# Designing a minibinder against a Blautia transcriptional regulator

The target is a predicted transcriptional regulator from Blautia, or possibly one domain of it.

Target sequence: MDYLSKNVVANLKRIRKSKCMSLDQVAEQTGVSKSMLAQIERGTANPSLGVLGKITSGLRIEFQELIQPPREDCRLVMPRTELLHSERTDI

Starting binder sequence: PPSSPAARARKRAALRLFIRVSRIFLRMVRRFLRRVRQGADPERLRRRAIFLPQLGHMLMEYFEEIMAAQ

A model of the two together, with the target as the first chain:
């Protein structure tokens, strides 16, 4: 599985769980079958751009959120911004 | 024979998606090249150098799909 597919798997799981949605709920909002969504999250499907477009449109997220690399070093590089109370847009 | 109104509408929507994602792709490429010139972290450059061609390939496959659909 290539990097793009790995990114989609990781990001879709994260976004769905952050929105507290089941696969059924995502299917209903996106028009993508529950079976296809499950295959995507399992890493056994290679979804087309059209399928990814339905996912981003239905979940009202930016396309980049689904395809960009996950940030791998956010926790290991202890962010100084967590020590500062954020009142700015740049935390 | 000419394609149906519904088929033309689906093709236009697909082309709009293709154009939208292509613009995102180009922005990512421009940022990557700027970071190369600025001497950014080689590890991050390596990951982007692999990822971006894969996105470009997905765009190419989708365009071929659009052109094949009638």
């Amino acid at each position: 599985m290539d990097y793009l597919s790995k990114n989609v798997v990781a990001n879709l799981k994260r976004i769905r769980k952050s929105k507290c949605m089941s696969l059924d709920q995502v299917a209903e909002q996106t028009g993508v079958s529950k079976s296809m969504l499950a295959q995507i999250e399992r890493g056994t499907a290679n979804p087309s751009l059209g399928v990814l477009g339905k996912i981003t449109s239905g979940l009202r997220i930016e396309f980049q959120e689904l395809i960009q690399p996950p940030r791998e070093d956010c926790r290991l590089v202890m962010p100084r911004t967590e020590l500062l109370h954020s009142e700015r847009t740049d935390i | 024979p000419p394609s149906s109104p519904a088929a033309r509408a689906r093709k236009r929507a697909a082309l709009r998606l293709f154009i939208r994602v292509s613009r995102i792709f180009l922005r990512m490429v421009r940022r990557f090249l700027r970071r190369v010139r600025q001497g950014a972290d080689p590890e991050r450059l390596r990951r982007r150098a692999i990822f971006l061609p894969q996105l470009g390939h997905m765009l190419m496959e989708y365009f071929e799909e659009i052109m094949a659909a009638q």

All structures and binding effects described here are computed, not measured.

## Trial 1: Ser22Ala

Binder Ser22, in helix 1, has no lasting contact with the target. Would swapping the starting design for the Ser22Ala variant improve our hit?

No, it's predicted to be a lateral change. Alanine makes no contact either, so the lost hydroxyl probably matters little. The starting sequence remains the working design.

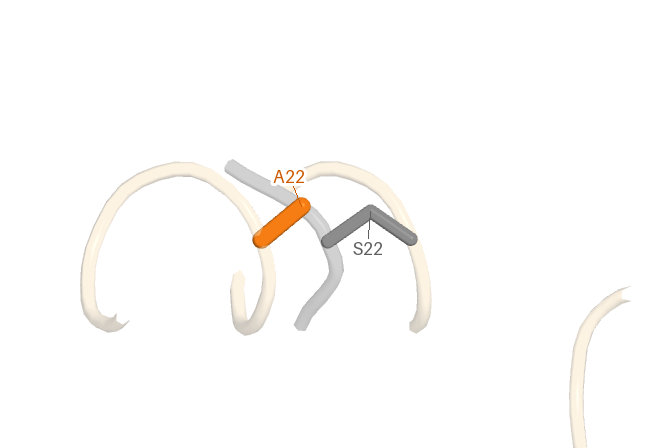
Ser22Ala has no target residue near enough to draw; close-ups show old side chains in gray, new ones in orange and target residues in blue. These views use one predicted model apiece and draw its polar contacts as dashes; a bond that most other predictions lack is treated as absent in the text.

## Trial 2: Met58Gln

Binder Met58, in helix 2, nestles against target Leu4, Leu49 and Leu52. Assuming Met58Gln were built, would it beat the working design?

Probably not; it is predicted to fall short. Glutamine keeps Leu4 and Leu49 but loses Leu52, while binder Leu17 and Val21 slip off Leu49. A polar amide likely suits this cluster of leucines poorly. Met58 stays.

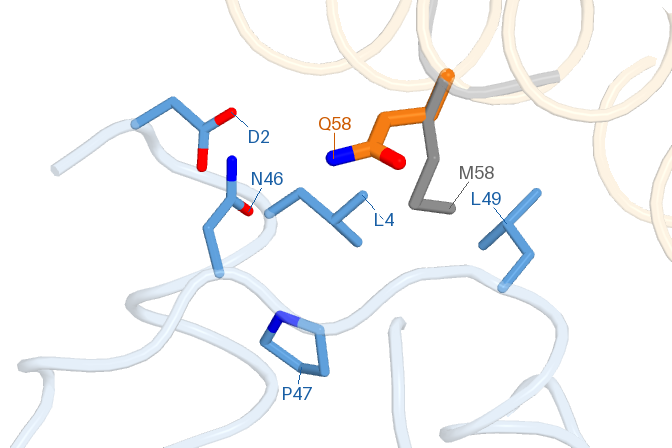
Met58Gln is shown with target Leu4, Pro47 and Leu49.

## Trial 3: Leu17Phe+Met58Val

Binder Leu17, in helix 1, rests against target Leu49 and Gly53, and Met58 meets the leucine cluster. If Leu17Phe+Met58Val were made, would you expect a stronger or weaker binder?

Much weaker, by prediction. Phe17 adds target Phe63, but Val58 misses Leu52 and the binder moves on the target. Valine may be too short and phenylalanine too bulky, though their effects cannot be separated.

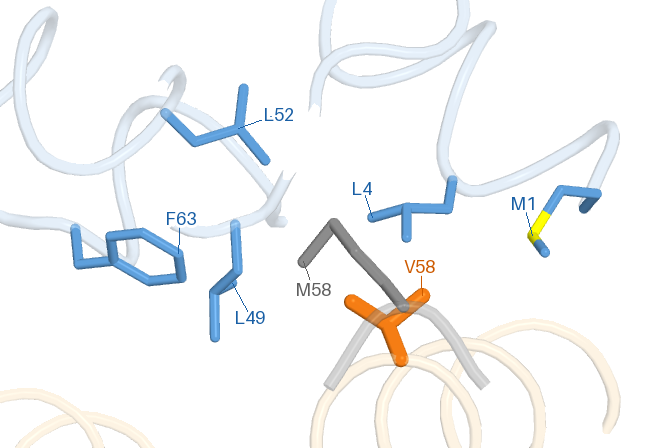
Met58Val is shown with target Leu4, Leu49, Leu52 and Phe63.

## Trial 4: Ala40Gly+Gln54Glu+His57Gln+Tyr62His

In binder helix 2, Gln54 touches target Asp2 and Tyr3 and hydrogen-bonds to the backbone of Tyr3 and Leu4, while Tyr62 touches target Leu49 and Gly50. Binder His57 and loop residue Ala40 make no lasting contact. Would this variant improve our hit?

Yes, a predicted improvement, and it becomes the working design. Glu54 keeps the backbone hydrogen bonds and lies against Tyr3 and Leu4. His62 retains only Leu49, and Gly40 and Gln57 stay clear. A carboxylate may suit the exposed backbone NH groups at the start of a target helix, but no single substitution can be credited.

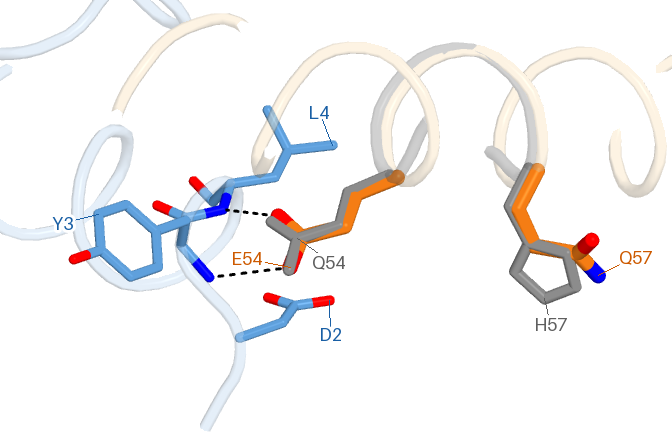
Gln54Glu and His57Gln are shown with target Asp2, Tyr3 and Leu4.

## Trial 5: Arg47Gly+Glu54Thr+Leu55Met+Met58Val

Along binder helix 2, Arg47 touches target Tyr3, Glu54 holds the backbone of target Tyr3 and Leu4, Leu55 meets target Ile67, and Met58 meets the leucines. Would this variant beat the working design?

Probably not; it is predicted to fall far short, and no reliable complex emerges. Shortening the side chains at 47, 54 and 58 plausibly removes several supports at once, and glycine may also loosen the helix.

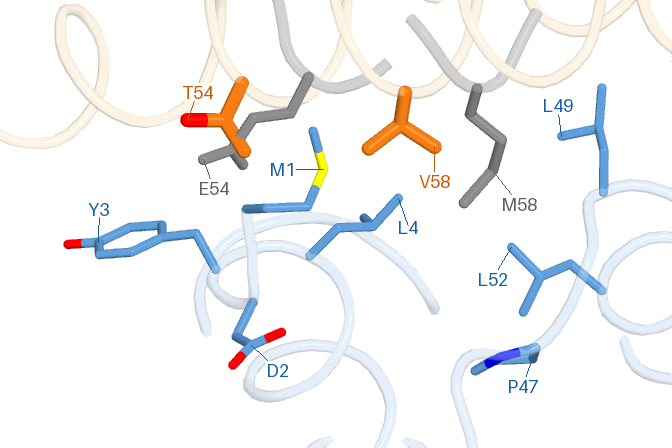
Glu54Thr and Met58Val are shown with target Tyr3, Leu4, Leu49 and Leu52.

## Trial 6: Gly39Leu+Asp41Leu

Binder Gly39 and Asp41 lie in the loop between the helices, without lasting target contacts. Would you expect Gly39Leu+Asp41Leu to bind more strongly or more weakly?

Far more weakly, in the prediction, which finds no dependable binding position. Contacts do not explain this. Glycine permits tight turns and aspartate often caps a helix, so the leucines may disrupt the binder's fold.

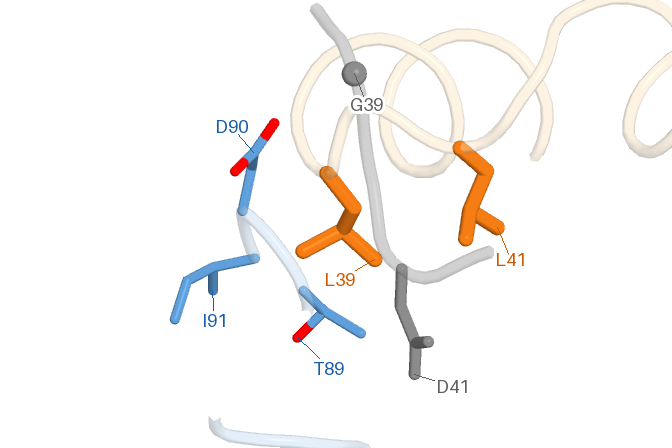
Gly39Leu and Asp41Leu are shown with target Thr89, Asp90 and Ile91.

## Trial 7: Leu55Phe+His62Phe

Binder Leu55 touches target Ile67, and binder His62 touches target Leu49. Would switching to Leu55Phe+His62Phe improve our hit?

No, a predicted setback. Phe55 adds target Phe63 and Phe62 adds target Gly50, but binder Ile24 loses target Gln64 and binder Arg47 loses target Tyr3. The added bulk may gain local contact at the expense of the wider fit.

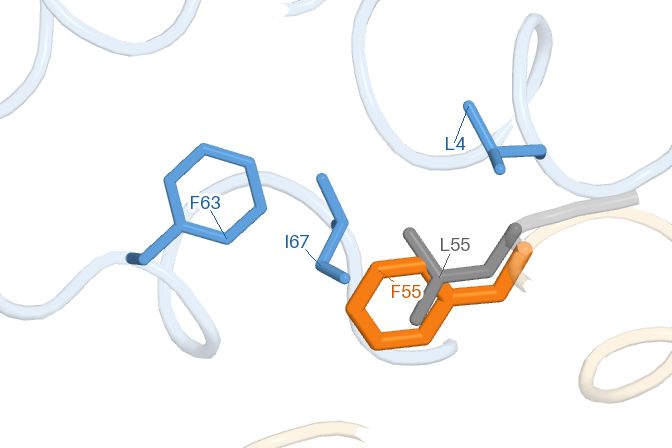
Leu55Phe is shown with target Leu4, Phe63 and Ile67.

## Trial 8: Pro42Asn+Leu55His

Binder Pro42 begins helix 2 without engaging the target, while Leu55 leans on target Ile67. If built, would Pro42Asn+Leu55His beat the working design?

Probably not; it is predicted to trail badly, with no trustworthy placement on the target. A polar histidine is likely a poor partner for isoleucine, although losing the proline could contribute.

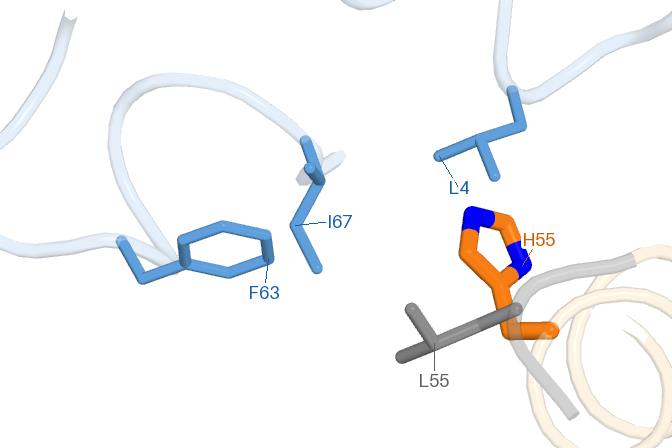
Leu55His is shown with target Leu4, Phe63 and Ile67.

## Trial 9: Arg27Gln+Glu43Asp+Arg47Leu+Leu55Ser

Binder Arg27, in helix 1, grazes target Gln64. In helix 2, Glu43 has no lasting partner, Arg47 touches target Tyr3 and Leu55 touches target Ile67. Would this variant be a stronger or weaker binder?

Much weaker, as modelled, and its position on the target is uncertain. Small, polar serine would probably leave Ile67 uncovered, and leucine lacks arginine's reach and charge, but neither is tested alone.

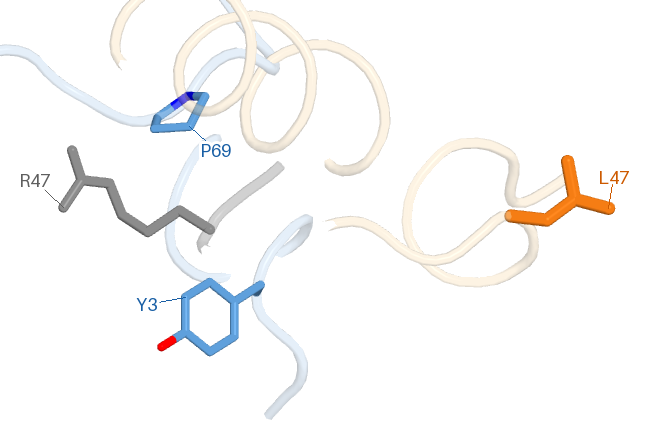
Arg47Leu is shown with target Tyr3 and Pro69.

## Trial 10: Leu17Lys+Ile50Leu+Phe51His+Leu59Phe

Binder Leu17 touches target Leu49 and Gly53. In helix 2, Ile50 touches target Tyr3, Phe51 brushes target Tyr3, Leu4, Asn7, Ile67 and Pro69, and Leu59 skims target Leu49. Would adopting this variant improve our hit?

No, a large predicted setback, with no credible bound arrangement. Lys17 and His51 would bring charge and polarity to largely nonpolar surfaces, a plausible but unisolated cause.

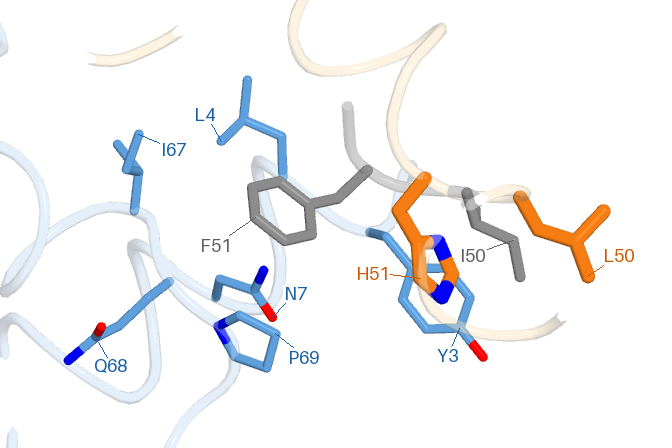
Ile50Leu and Phe51His are shown with target Tyr3, Leu4, Ile67 and Pro69.

## Trial 11: Ser22Ala

Binder Ser22 still has no lasting target partner. Would Ser22Ala beat the present working design?

Probably not; they are predicted to be even. Alanine again stays off the interface, suggesting that either small residue serves. Ser22 stays.

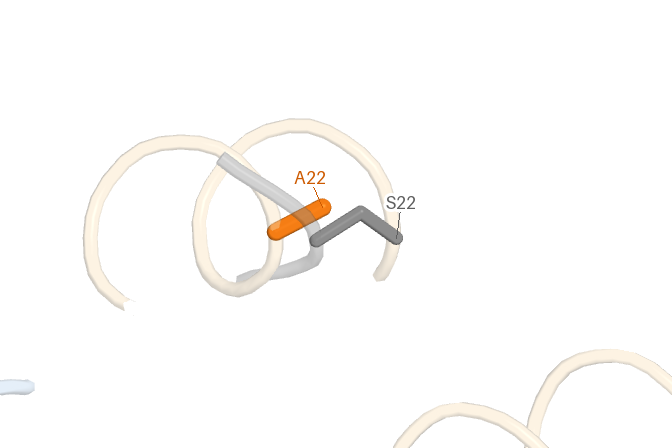
Ser22Ala is shown with no target residue near enough to draw.

## Trial 12: Met28Gln

Binder Met28, in helix 1, lies against target Gln64 and Ile67. If Met28Gln were made, would you expect a stronger or weaker binder?

Neither; predicted binding is comparable to before. Glutamine gives up these contacts and the binder settles differently, which suggests they are dispensable. With no gain, Met28 stays.

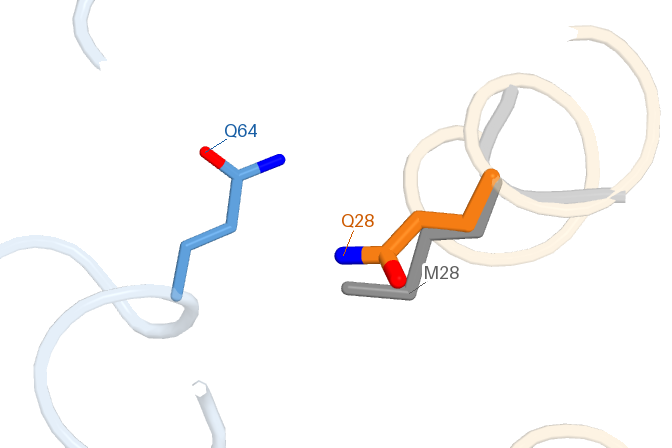
Met28Gln is shown with target Gln64.

## Trial 13: Leu17Tyr+Val21Met

In binder helix 1, Leu17 touches target Leu49 and Gly53, and Val21 touches target Leu49 and Phe63. Would Leu17Tyr+Val21Met improve our hit?

No, a large predicted setback. Both keep their partners, and Tyr17 even hydrogen-bonds to the backbone of Leu49 and Gly53. However, binder Arg47 loses target Tyr3, and binder Arg44 nears the like-charged target Arg71. The larger side chains may disturb how the rest of the binder sits.

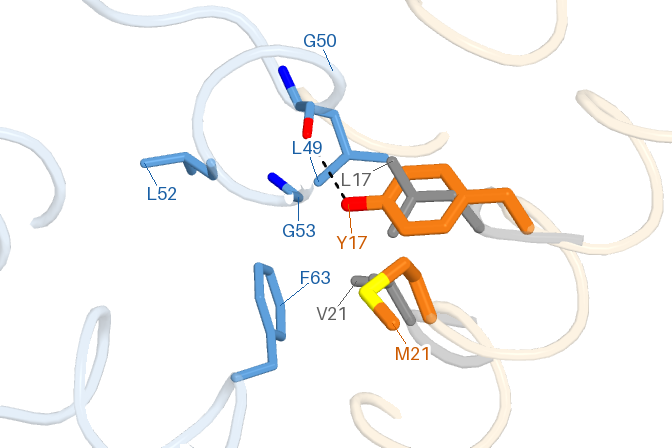
Leu17Tyr and Val21Met are shown with target Leu49, Gly53 and Phe63.

## Trial 14: Met28Glu+Pro42Ser+Arg47Gly+Phe51His

Binder Met28 touches target Gln64 and Ile67, Pro42 has no lasting contact, Arg47 touches target Tyr3, and Phe51 brushes the target patch around Leu4, Ile67 and Pro69. Would this variant beat the working design?

Probably not; it is predicted to fall well short, without a convincing complex. Gly47 and His51 each appeared in an earlier losing combination, which makes them suspects. Glu28 also introduces a charge that the tolerated glutamine lacks.

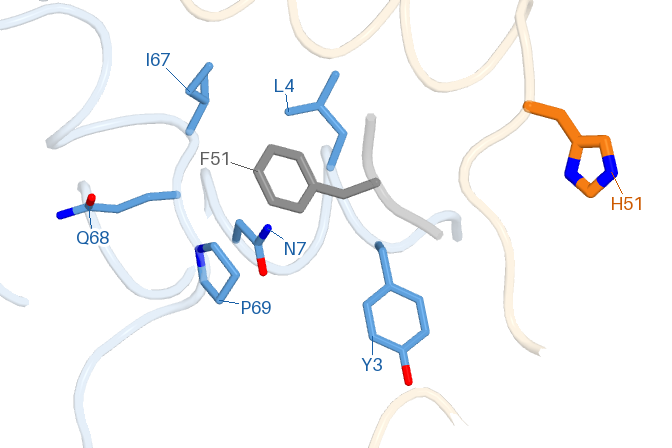
Phe51His is shown with target Tyr3, Leu4, Ile67 and Pro69.

## Trial 15: Val21Tyr+Glu43Arg

Binder Val21 touches target Leu49 and Phe63, while binder Glu43 has no lasting partner. Would you expect Val21Tyr+Glu43Arg to be stronger or weaker?

Much weaker, by prediction. Tyr21 adds target Gly53 and a hydrogen bond to target Thr56, and Arg43 stays clear. But the binder moves, taking its Leu17 off Gly53 and its Arg47 off target Tyr3. As with methionine, position 21 may lack room, though the charge reversal could also matter.

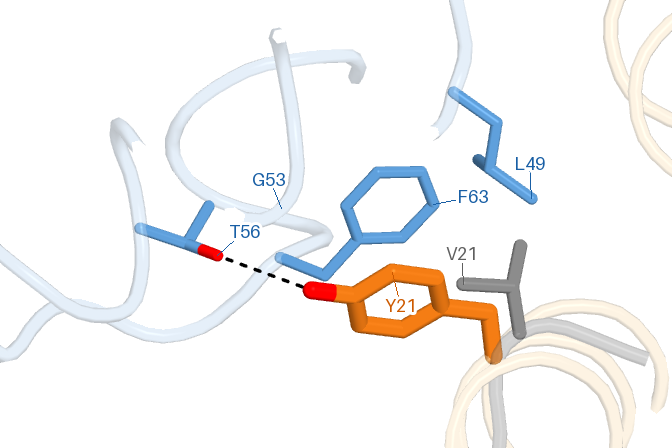
Val21Tyr is shown with target Leu49, Gly53, Thr56 and Phe63.

## Trial 16: Phe25His+Glu61Asp

Neither binder Phe25, in helix 1, nor Glu61, in helix 2, keeps contact with the target. Would switching to Phe25His+Glu61Asp improve our hit?

Yes, a predicted improvement, and it becomes the working design. The new residues also stay off the target, so contacts do not explain the gain. An effect on the binder's own structure is possible.

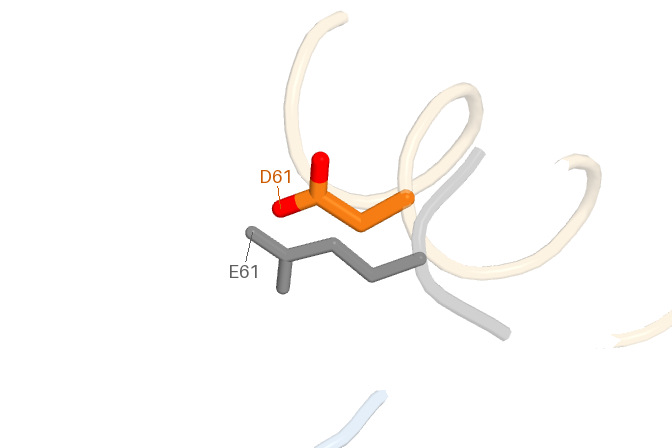
Glu61Asp is shown with no target residue near enough to draw.

## Trial 17: Pro53Ala

Binder Pro53 sits within helix 2, next to Glu54, without lasting target contact. Assuming Pro53Ala were built, would it beat the working design?

Most likely, yes; it is predicted to bind better and is kept. Alanine makes no contact either. Proline cannot donate a backbone hydrogen bond, so replacing it probably steadies the helix that carries much of the interface.

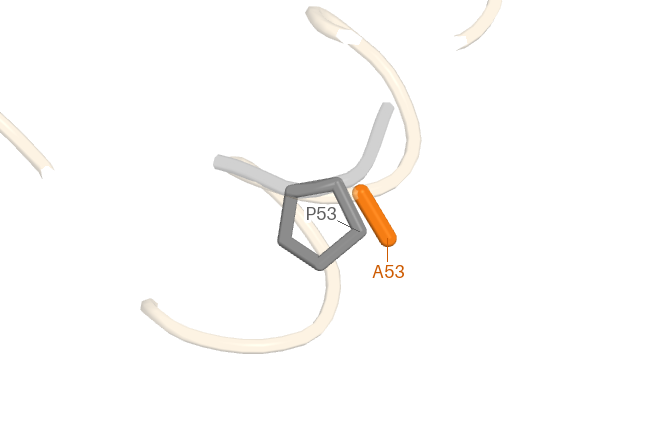
Pro53Ala is shown with no target residue near enough to draw.

## The resulting design

The best design carries Phe25His+Ala40Gly+Pro53Ala+Gln54Glu+His57Gln+Glu61Asp+Tyr62His. It is predicted to bind far better than the start, with a confidently modelled interface.

Final sequence: PPSSPAARARKRAALRLFIRVSRIHLRMVRRFLRRVRQGGDPERLRRRAIFLAELGQMLMDHFEEIMAAQ

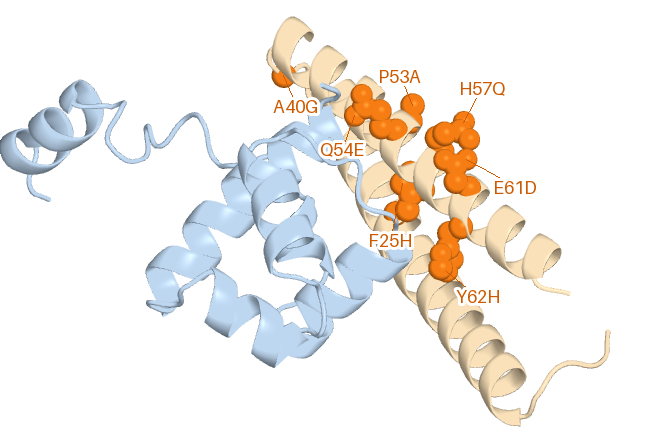
The final complex shows the target in pale blue, the binder in pale orange and side chains that differ from the start as orange spheres.

## What this target wants from a binder

The predictions favor a snug nonpolar fit over target Leu4, Leu49, Leu52, Phe63 and Ile67. Binder Met58 supplies a long, flexible side chain that reaches Leu52. Leu17, Val21 and Leu55 supply modest aliphatic ones, with Ile24 beside target Phe63 and Gln64. Ile50 covers target Tyr3, and the ring of Phe51 spans target Leu4, Ile67 and Pro69.

Around this core, they favor a hydrogen-bond acceptor at binder position 54 for the backbone of target Tyr3 and Leu4; glutamate serves despite nearby target Asp2. In the final model, binder Arg47 touches Tyr3 and forms a salt bridge with target Glu72, while binder Arg44 pairs with target Asp73. Histidine suffices at binder position 62, and position 28 tolerates glutamine. Away from the interface, the predictions favor alanine over proline at 53 and keeping Gly39 and Asp41 in the loop.

They disfavor larger side chains at binder positions 17, 21 and 55, polar ones at 17, 51, 55 and 58, and shorter ones at 47 and 58. Most of this evidence comes from combined substitutions, so individual blame is tentative. Extra contacts alone do not ensure better predicted binding: several variants gain them while losing the fit elsewhere.